# Tuning a minibinder along the strand edge of an EAL domain

A lone tyrosine stands out among the aliphatic and charged residues of this site on an EAL domain-containing protein from Actinomycetes.

Target sequence: MTDRERARDILTQLRETGIRIAVDDFGTGYSSLAYLRDLPIDELKLDRSFIFPMADDARAAALVSSIIDLAHSLGMSAVAEGVEDAVAYDELVRYGCEQAQGFHLSRPLPVAELDAWLVRRRAAVATG

Starting binder, 66 residues: PPPRFGAVRVSHRPDGDRMTFTVSGPLDAASVRGVRLAVRFIKENFPVESSMAIEDGRVHVRLRIR

Backbone model:
Amino acid sequence: MTDRERARDILTQLRETGIRIAVDDFGTGYSSLAYLRDLPIDELKLDRSFIFPMADDARAAALVSSIIDLAHSLGMSAVAEGVEDAVAYDELVRYGCEQAQGFHLSRPLPVAELDAWLVRRRAAVATG
Amino acid sequence: PPPRFGAVRVSHRPDGDRMTFTVSGPLDAASVRGVRLAVRFIKENFPVESSMAIEDGRVHVRLRIR
Repeated sequence: MTDRERARDILTQLRETGIRIAVDDFGTGYSSLAYLRDLPIDELKLDRSFIFPMADDARAAALVSSIIDLAHSLGMSAVAEGVEDAVAYDELVRYGCEQAQGFHLSRPLPVAELDAWLVRRRAAVATG
Repeated sequence: PPPRFGAVRVSHRPDGDRMTFTVSGPLDAASVRGVRLAVRFIKENFPVESSMAIEDGRVHVRLRIR
């Protein structure tokens, strides 16, 4: 049994106990569509390298939208990392992203709650 | 049915021959039991190097396959 096959078995058994399973750093390493299809994954985490450019680059935003659609097609939810501005937030809401995390957030929040955090952060930065 | 081990999450990074698991959860009693269960189960199946940190009221255990 390969380490990959053994990891799949472990993640499956842990998920059966009620523990949520996520895949980190999607798109930056060894993750493949076949691997995602075959694992019992609850969450797909989009690395900040996908999120950071989306406010200023329509192709980057379209890629993020497509990845979120893929996650939903596979029965997963999406978590966006590195959300630090309102433009990215607005687009993630439009794409149906479930959770987001910024550089200063300790844990992911529902995207619907991120707006208040961004307003407070802008106010705090402005007063300095 | 609701999870019996609280709000525990296992993240997996398939990094070739250096696969990594991260087990995390809040510090309530149910979640701590879930973290201990997941960590024990991974250690029983892989020779791992592990480290633990507590950050913002959450425990994080990183397990890297040797």

Every structure and binding outcome here is computed, and nothing is measured.

Target residues are always labelled as such, and all others belong to the binder. The binder's first strand pairs with the backbone of target Arg20, Ala22 and Asp24, bringing His12 and Pro14 up to that tyrosine, target Tyr35. Alongside, Phe21, Phe41 and Phe46 cover a target helix. Each mutant is built on the best design so far, the parent sequence, and replaces it only by ranking higher.

## Mutant 1

The set p.Phe5Asn, p.Val10Leu, p.Phe21Trp and p.Leu37Ile gives essentially no predicted change from the parent sequence. Leu10 trades target Ile19 for target Leu11 and Ile21, and Trp21 adds target Ile10. However, Asn5 lets go of target Thr17, Ile37 has no steady partner and the pose shifts, so gains and losses may cancel.

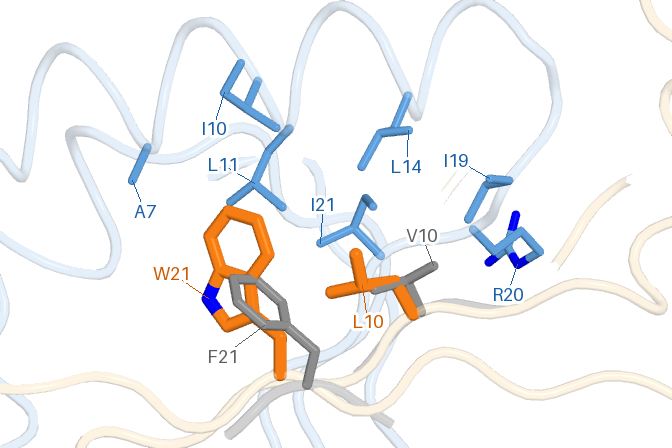
Mutations p.Val10Leu and p.Phe21Trp near target Ile10, Leu11 and Ile21, with old side chains gray, new ones orange and target residues blue. The close-ups each come from a single predicted structure, whose polar contacts are dashed; the description keeps to bonds found in a majority of the models.

## Mutant 2

With p.Phe5Ser, p.Arg9Lys and p.Arg13Ile, the prediction is a worse binder. Lys9 keeps the salt bridge to target Glu43, but neutral Ile13 cannot keep the one to target Asp25. Ser5 leaves target Thr17, and His12 loses its backbone hydrogen bond to target Asp24. Any of these losses could contribute.

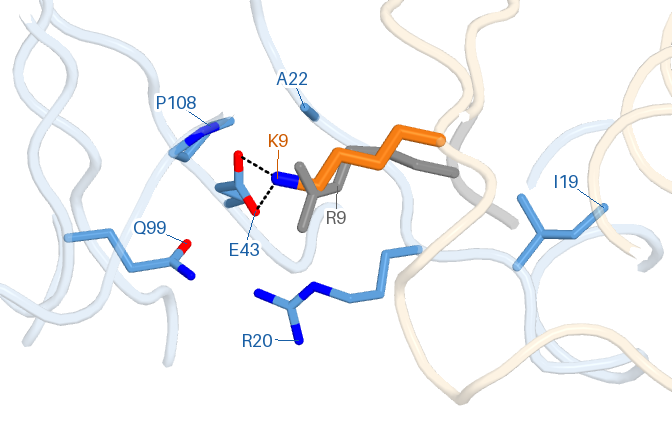
Mutation p.Arg9Lys near target Arg20 and Glu43.

## Mutant 3

Against the target, p.Val8Asp, p.Val10Trp, p.His12Val and p.Phe46Trp make for a far worse predicted binder. No reliable pose emerges. A charge beside target Ile19 or excess bulk on the pairing strand are plausible causes, but neither is isolated.

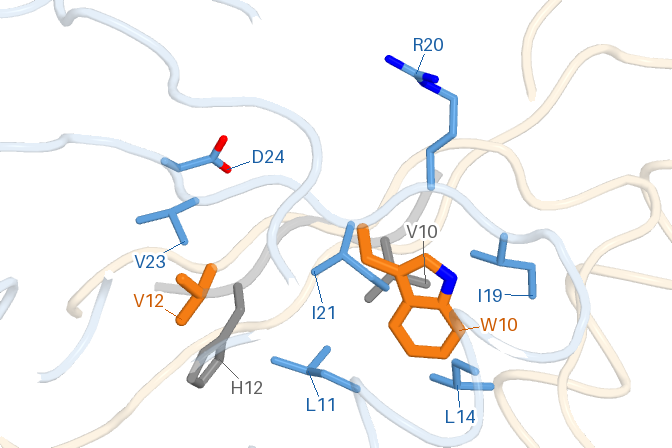
Mutations p.His12Val and p.Val10Trp overlaid on the parent pose, near target Leu11, Ile19 and Ile21.

## Mutant 4

The set p.Pro3Glu, p.Phe5Thr, p.Val10Ile and p.Asp15Tyr is a predicted improvement and becomes the parent sequence. Ile10 keeps valine's strand-friendly branching, while its extra carbon extends packing from target Ile19 to target Leu14 and Ile21. Tyr15 settles against target Asp25, Gly29 and Ser31, whereas Glu3 and Thr5 make little or no contact. The added packing probably helps, though credit cannot be divided.

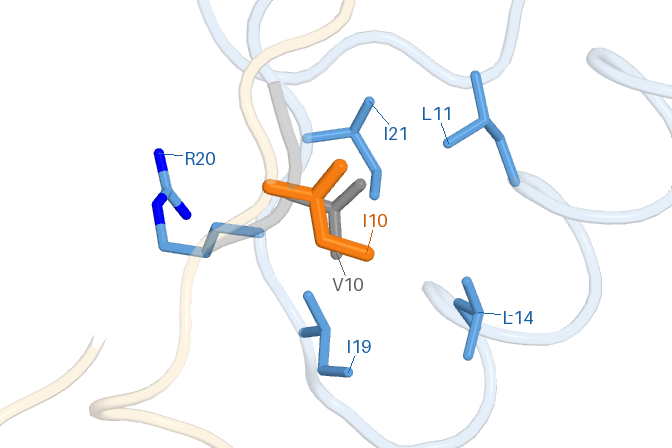
Mutation p.Val10Ile among target Leu14, Ile19 and Ile21.

## Mutant 5

With p.Ser11Lys, p.Arg13Tyr, p.Phe46Arg and p.Ile65Arg, expect a far worse binder. The complex cannot be modelled confidently. Suspects include removing the salt bridge to target Asp25 and replacing the ring on target Ala7 and Ile10 with a positive charge near target Arg6.

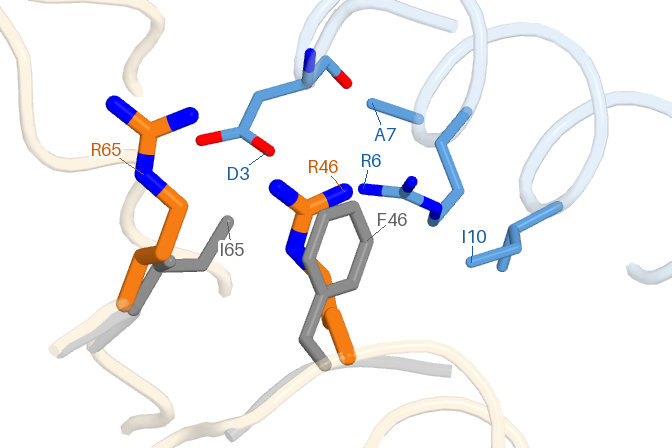
Mutations p.Phe46Arg and p.Ile65Arg overlaid on the parent pose, near target Asp3, Arg6 and Ile10.

## Mutant 6

Against the target, p.Arg9Leu, p.His12Gln, p.Phe21Glu and p.Glu55Gln make for much poorer predicted binding. The placement is uncertain, but leucine cannot pair with target Glu43, and glutamate seems ill suited to the nonpolar patch under Phe21.

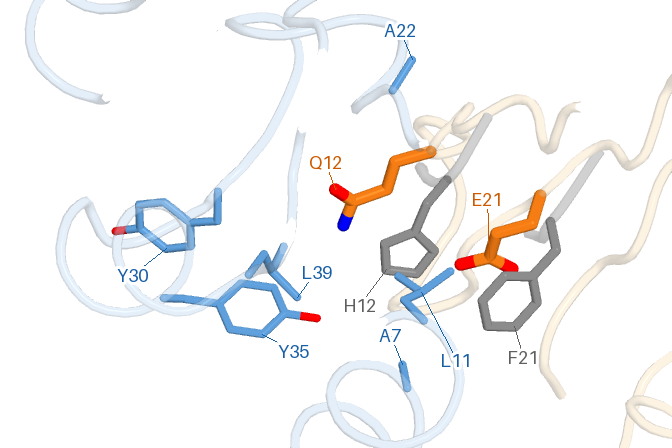
Mutations p.His12Gln and p.Phe21Glu overlaid on the parent pose, near target Ala7, Leu11 and Tyr35.

## Mutant 7

Together, p.Thr5Phe, p.Ser11Asp and p.His12Val bring a computed improvement, giving a new parent sequence. Phe5 regains target Thr17. Asp11 forms a salt bridge with target Lys45, despite the like charge of nearby target Asp24. Val12 gives up target Leu11 but preserves the strand pairing and rests against target Tyr35. Arg18 also pairs with target Asp3, so several gains may be involved.

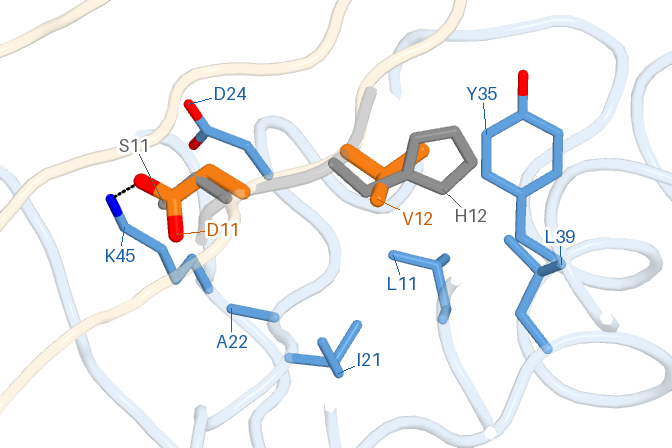
Mutations p.His12Val and p.Ser11Asp near target Asp24, Tyr35 and Lys45.

## Mutant 8

With p.Val12Arg alone, the prediction is a far worse binder. No dependable pose remains. Val12 lies against target Tyr35 while its backbone bonds to the target strand, and a long, charged side chain probably cannot fit where histidine and valine do.

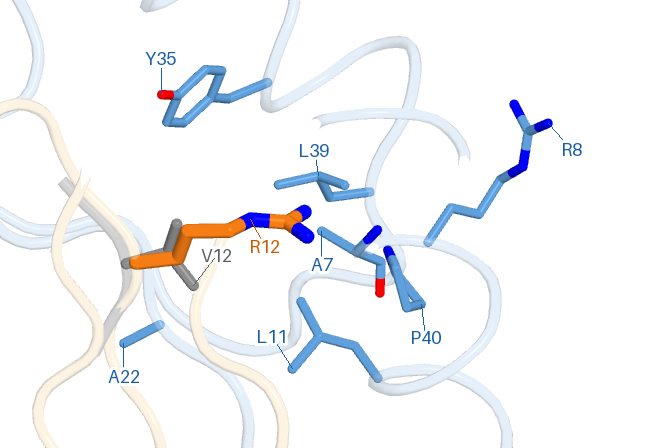
Mutation p.Val12Arg overlaid on the parent pose, near target Leu11, Tyr35 and Leu39.

## Mutant 9

Against the target, p.Arg4Asn makes for a better predicted binder, which becomes the parent sequence. Both side chains only graze the target from this loop. The benefit looks indirect, since neighbouring Phe5 gains a backbone hydrogen bond to target Thr17 and packing against target Ile19.

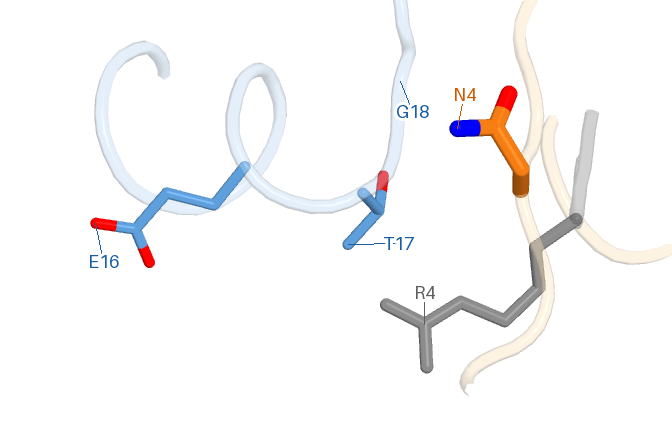
Mutation p.Arg4Asn near target Glu16, Thr17 and Gly18.

## Mutant 10

The mutation p.Phe46Leu is a large predicted regression from the parent sequence. Leucine still meets target Arg6, Ala7 and Ile10 but misses target Asp3. Despite some new contacts elsewhere, Phe5 and Val8 lose backbone hydrogen bonds. The broad ring may seat the whole binder in a way that a smaller hydrophobe cannot.

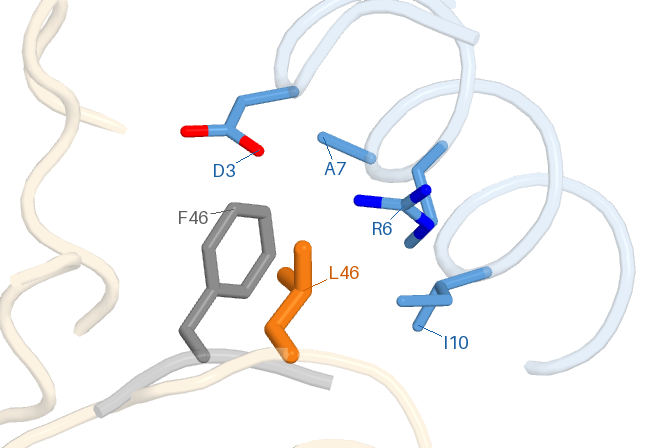
Mutation p.Phe46Leu beside target Asp3, Arg6, Ala7 and Ile10.

## Mutant 11

With p.Val8Leu, p.Ile10Val and p.Asp56Ser, expect a roughly neutral change. Leu8 keeps valine's contacts, Val10 packs only against target Ile19, and Ser56 loses the hydrogen bond to target Ser106. New packing by Val12 and Phe41 may compensate. Isoleucine at position 10 is evidently dispensable in this combination.

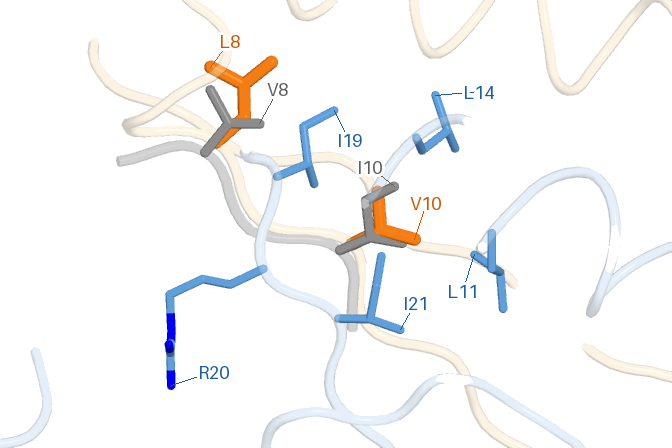
Mutations p.Ile10Val and p.Val8Leu near target Leu14, Ile19 and Ile21.

## Mutant 12

Against the target, p.Ala38Met, p.Phe46Glu and p.Asp56Glu make for a far worse modelled binder. There is no trustworthy pose. Glu46 is a likely culprit, replacing the ring with an acid near target Asp3, although Met38 could also crowd target Leu14.

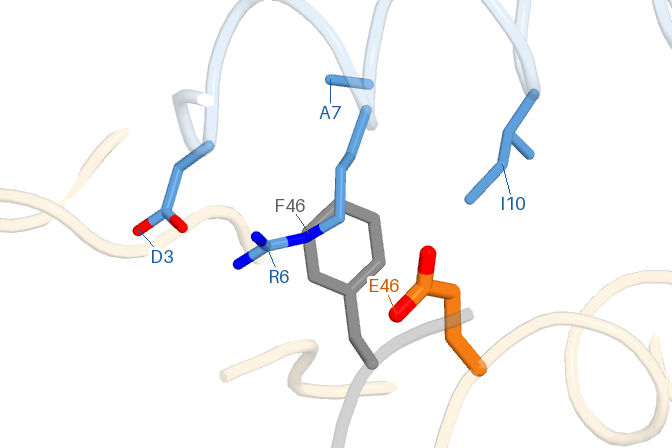
Mutation p.Phe46Glu near target Asp3, Arg6, Ala7 and Ile10.

## Mutant 13

The set p.Arg9Lys, p.Asp17Met, p.Met19Arg and p.Ala38Leu is a steep predicted regression. The binder finds no convincing placement. In the parent sequence, Met19 lies against target Asp3, Arg4, Ala7 and Tyr35, where arginine may fit poorly. Leu38 also adds bulk against target Leu14.

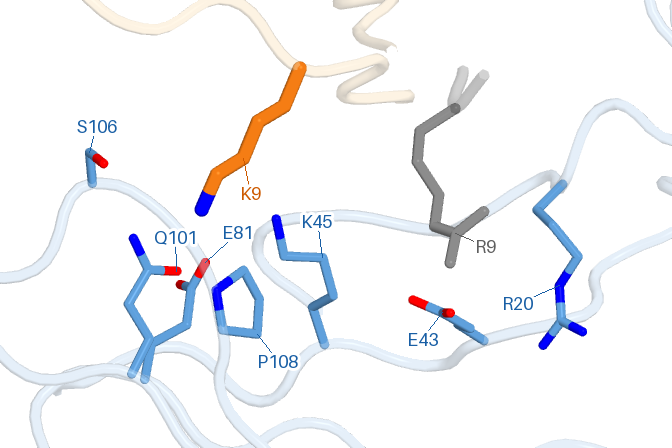
Mutation p.Arg9Lys overlaid on the parent pose, near target Arg20, Glu43 and Lys45.

## Mutant 14

With p.Gly6Arg, the prediction is about neutral. Glycine only brushes the target from this loop, and arginine finds no lasting partner. Phe5 and Val8 lose backbone hydrogen bonds, perhaps offset by Phe41 and Ile42 gaining contact with the target helix.

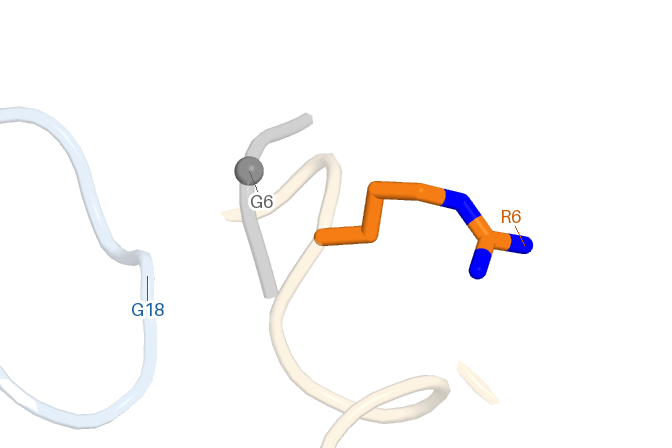
Mutation p.Gly6Arg near target Gly18.

## Mutant 15

Against the target, p.Asn4Pro, p.Phe5Leu and p.Arg13Asp make for much worse predicted binding. Pro4 sits clear of the target, and Leu5 merely skims target Thr17. Asp13 loses the salt bridge to target Asp25 and may repel it. Both ends of the pairing strand therefore seem to loosen.

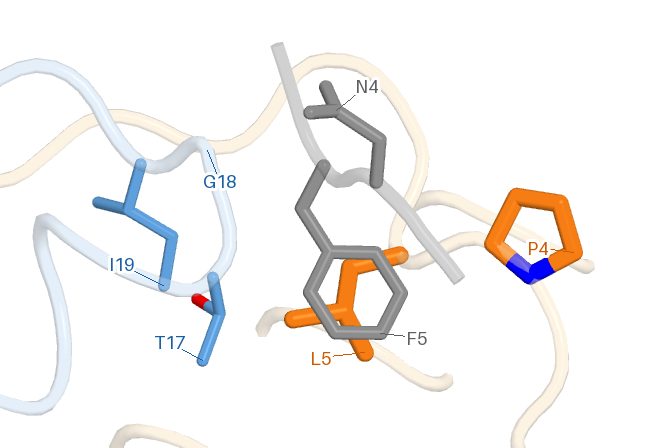
Mutations p.Phe5Leu and p.Asn4Pro near target Thr17, Gly18 and Ile19.

## Mutant 16

Together, p.Val8Trp, p.Arg9Asp and p.Leu37Phe give a large computed regression. Without a reliable pose, the cause is conjecture. Asp9 would face the like charge of target Glu43, and the new rings could crowd target Ile19 and Leu14.

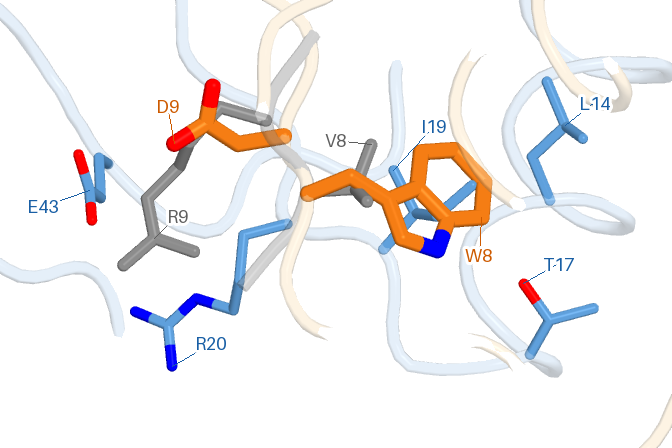
Mutations p.Val8Trp and p.Arg9Asp overlaid on the parent pose, near target Ile19, Arg20 and Glu43.

## Mutant 17

With p.Asn4Gln, expect a worse binder. The longer amide makes no steady contact, and Phe5 loses both its hydrogen bond to target Thr17 and its packing against target Ile19. Both are also absent with Arg4, suggesting that asparagine favors a loop shape that positions Phe5.

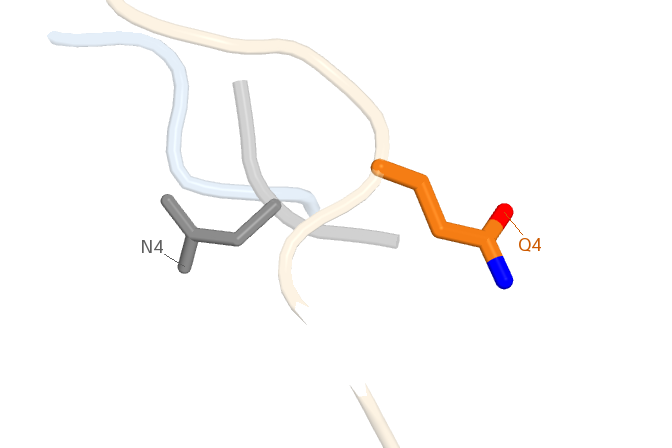
Mutation p.Asn4Gln, with the parent binder overlaid on the new pose.

## What this target wants from a binder

The best design is mutant 9, which builds on mutants 4 and 7 and is predicted to bind far better than the start. It carries p.Pro3Glu, p.Arg4Asn, p.Val10Ile, p.Ser11Asp, p.His12Val and p.Asp15Tyr.

Final sequence: PPENFGAVRIDVRPYGDRMTFTVSGPLDAASVRGVRLAVRFIKENFPVESSMAIEDGRVHVRLRIR

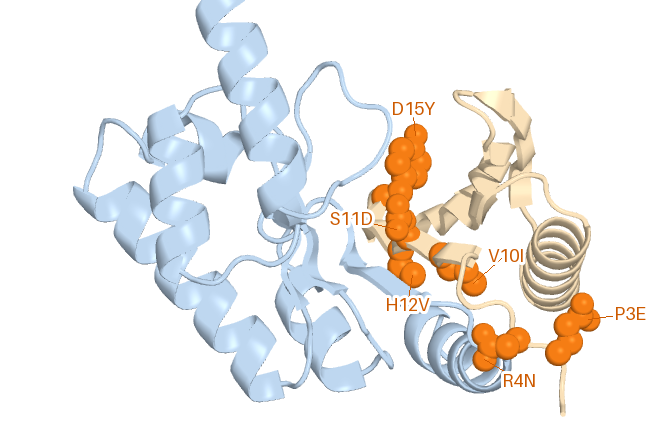
The final complex, with the target pale blue, the binder pale orange and side chains that differ from the start as orange spheres.

The predictions favor a strand paired with target Arg20, Ala22 and Asp24, carrying modest aliphatic side chains at positions 8, 10 and 12. Alternating with these, Arg9, Asp11 and Arg13 complement target Glu43, Lys45 and Asp25. They also favor nonpolar cover for the target helix from Met19, Phe21, Phe41 and Phe46, and a leading loop with Asn4 beside Phe5.

The clearest things to avoid, each tested alone, are arginine at position 12, leucine at 46, and glutamine or arginine at 4. Combined mutations argue more tentatively against reversing the charges at 9 and 13, putting tryptophan at 8 or 10, and placing charges at 19, 21 or 46.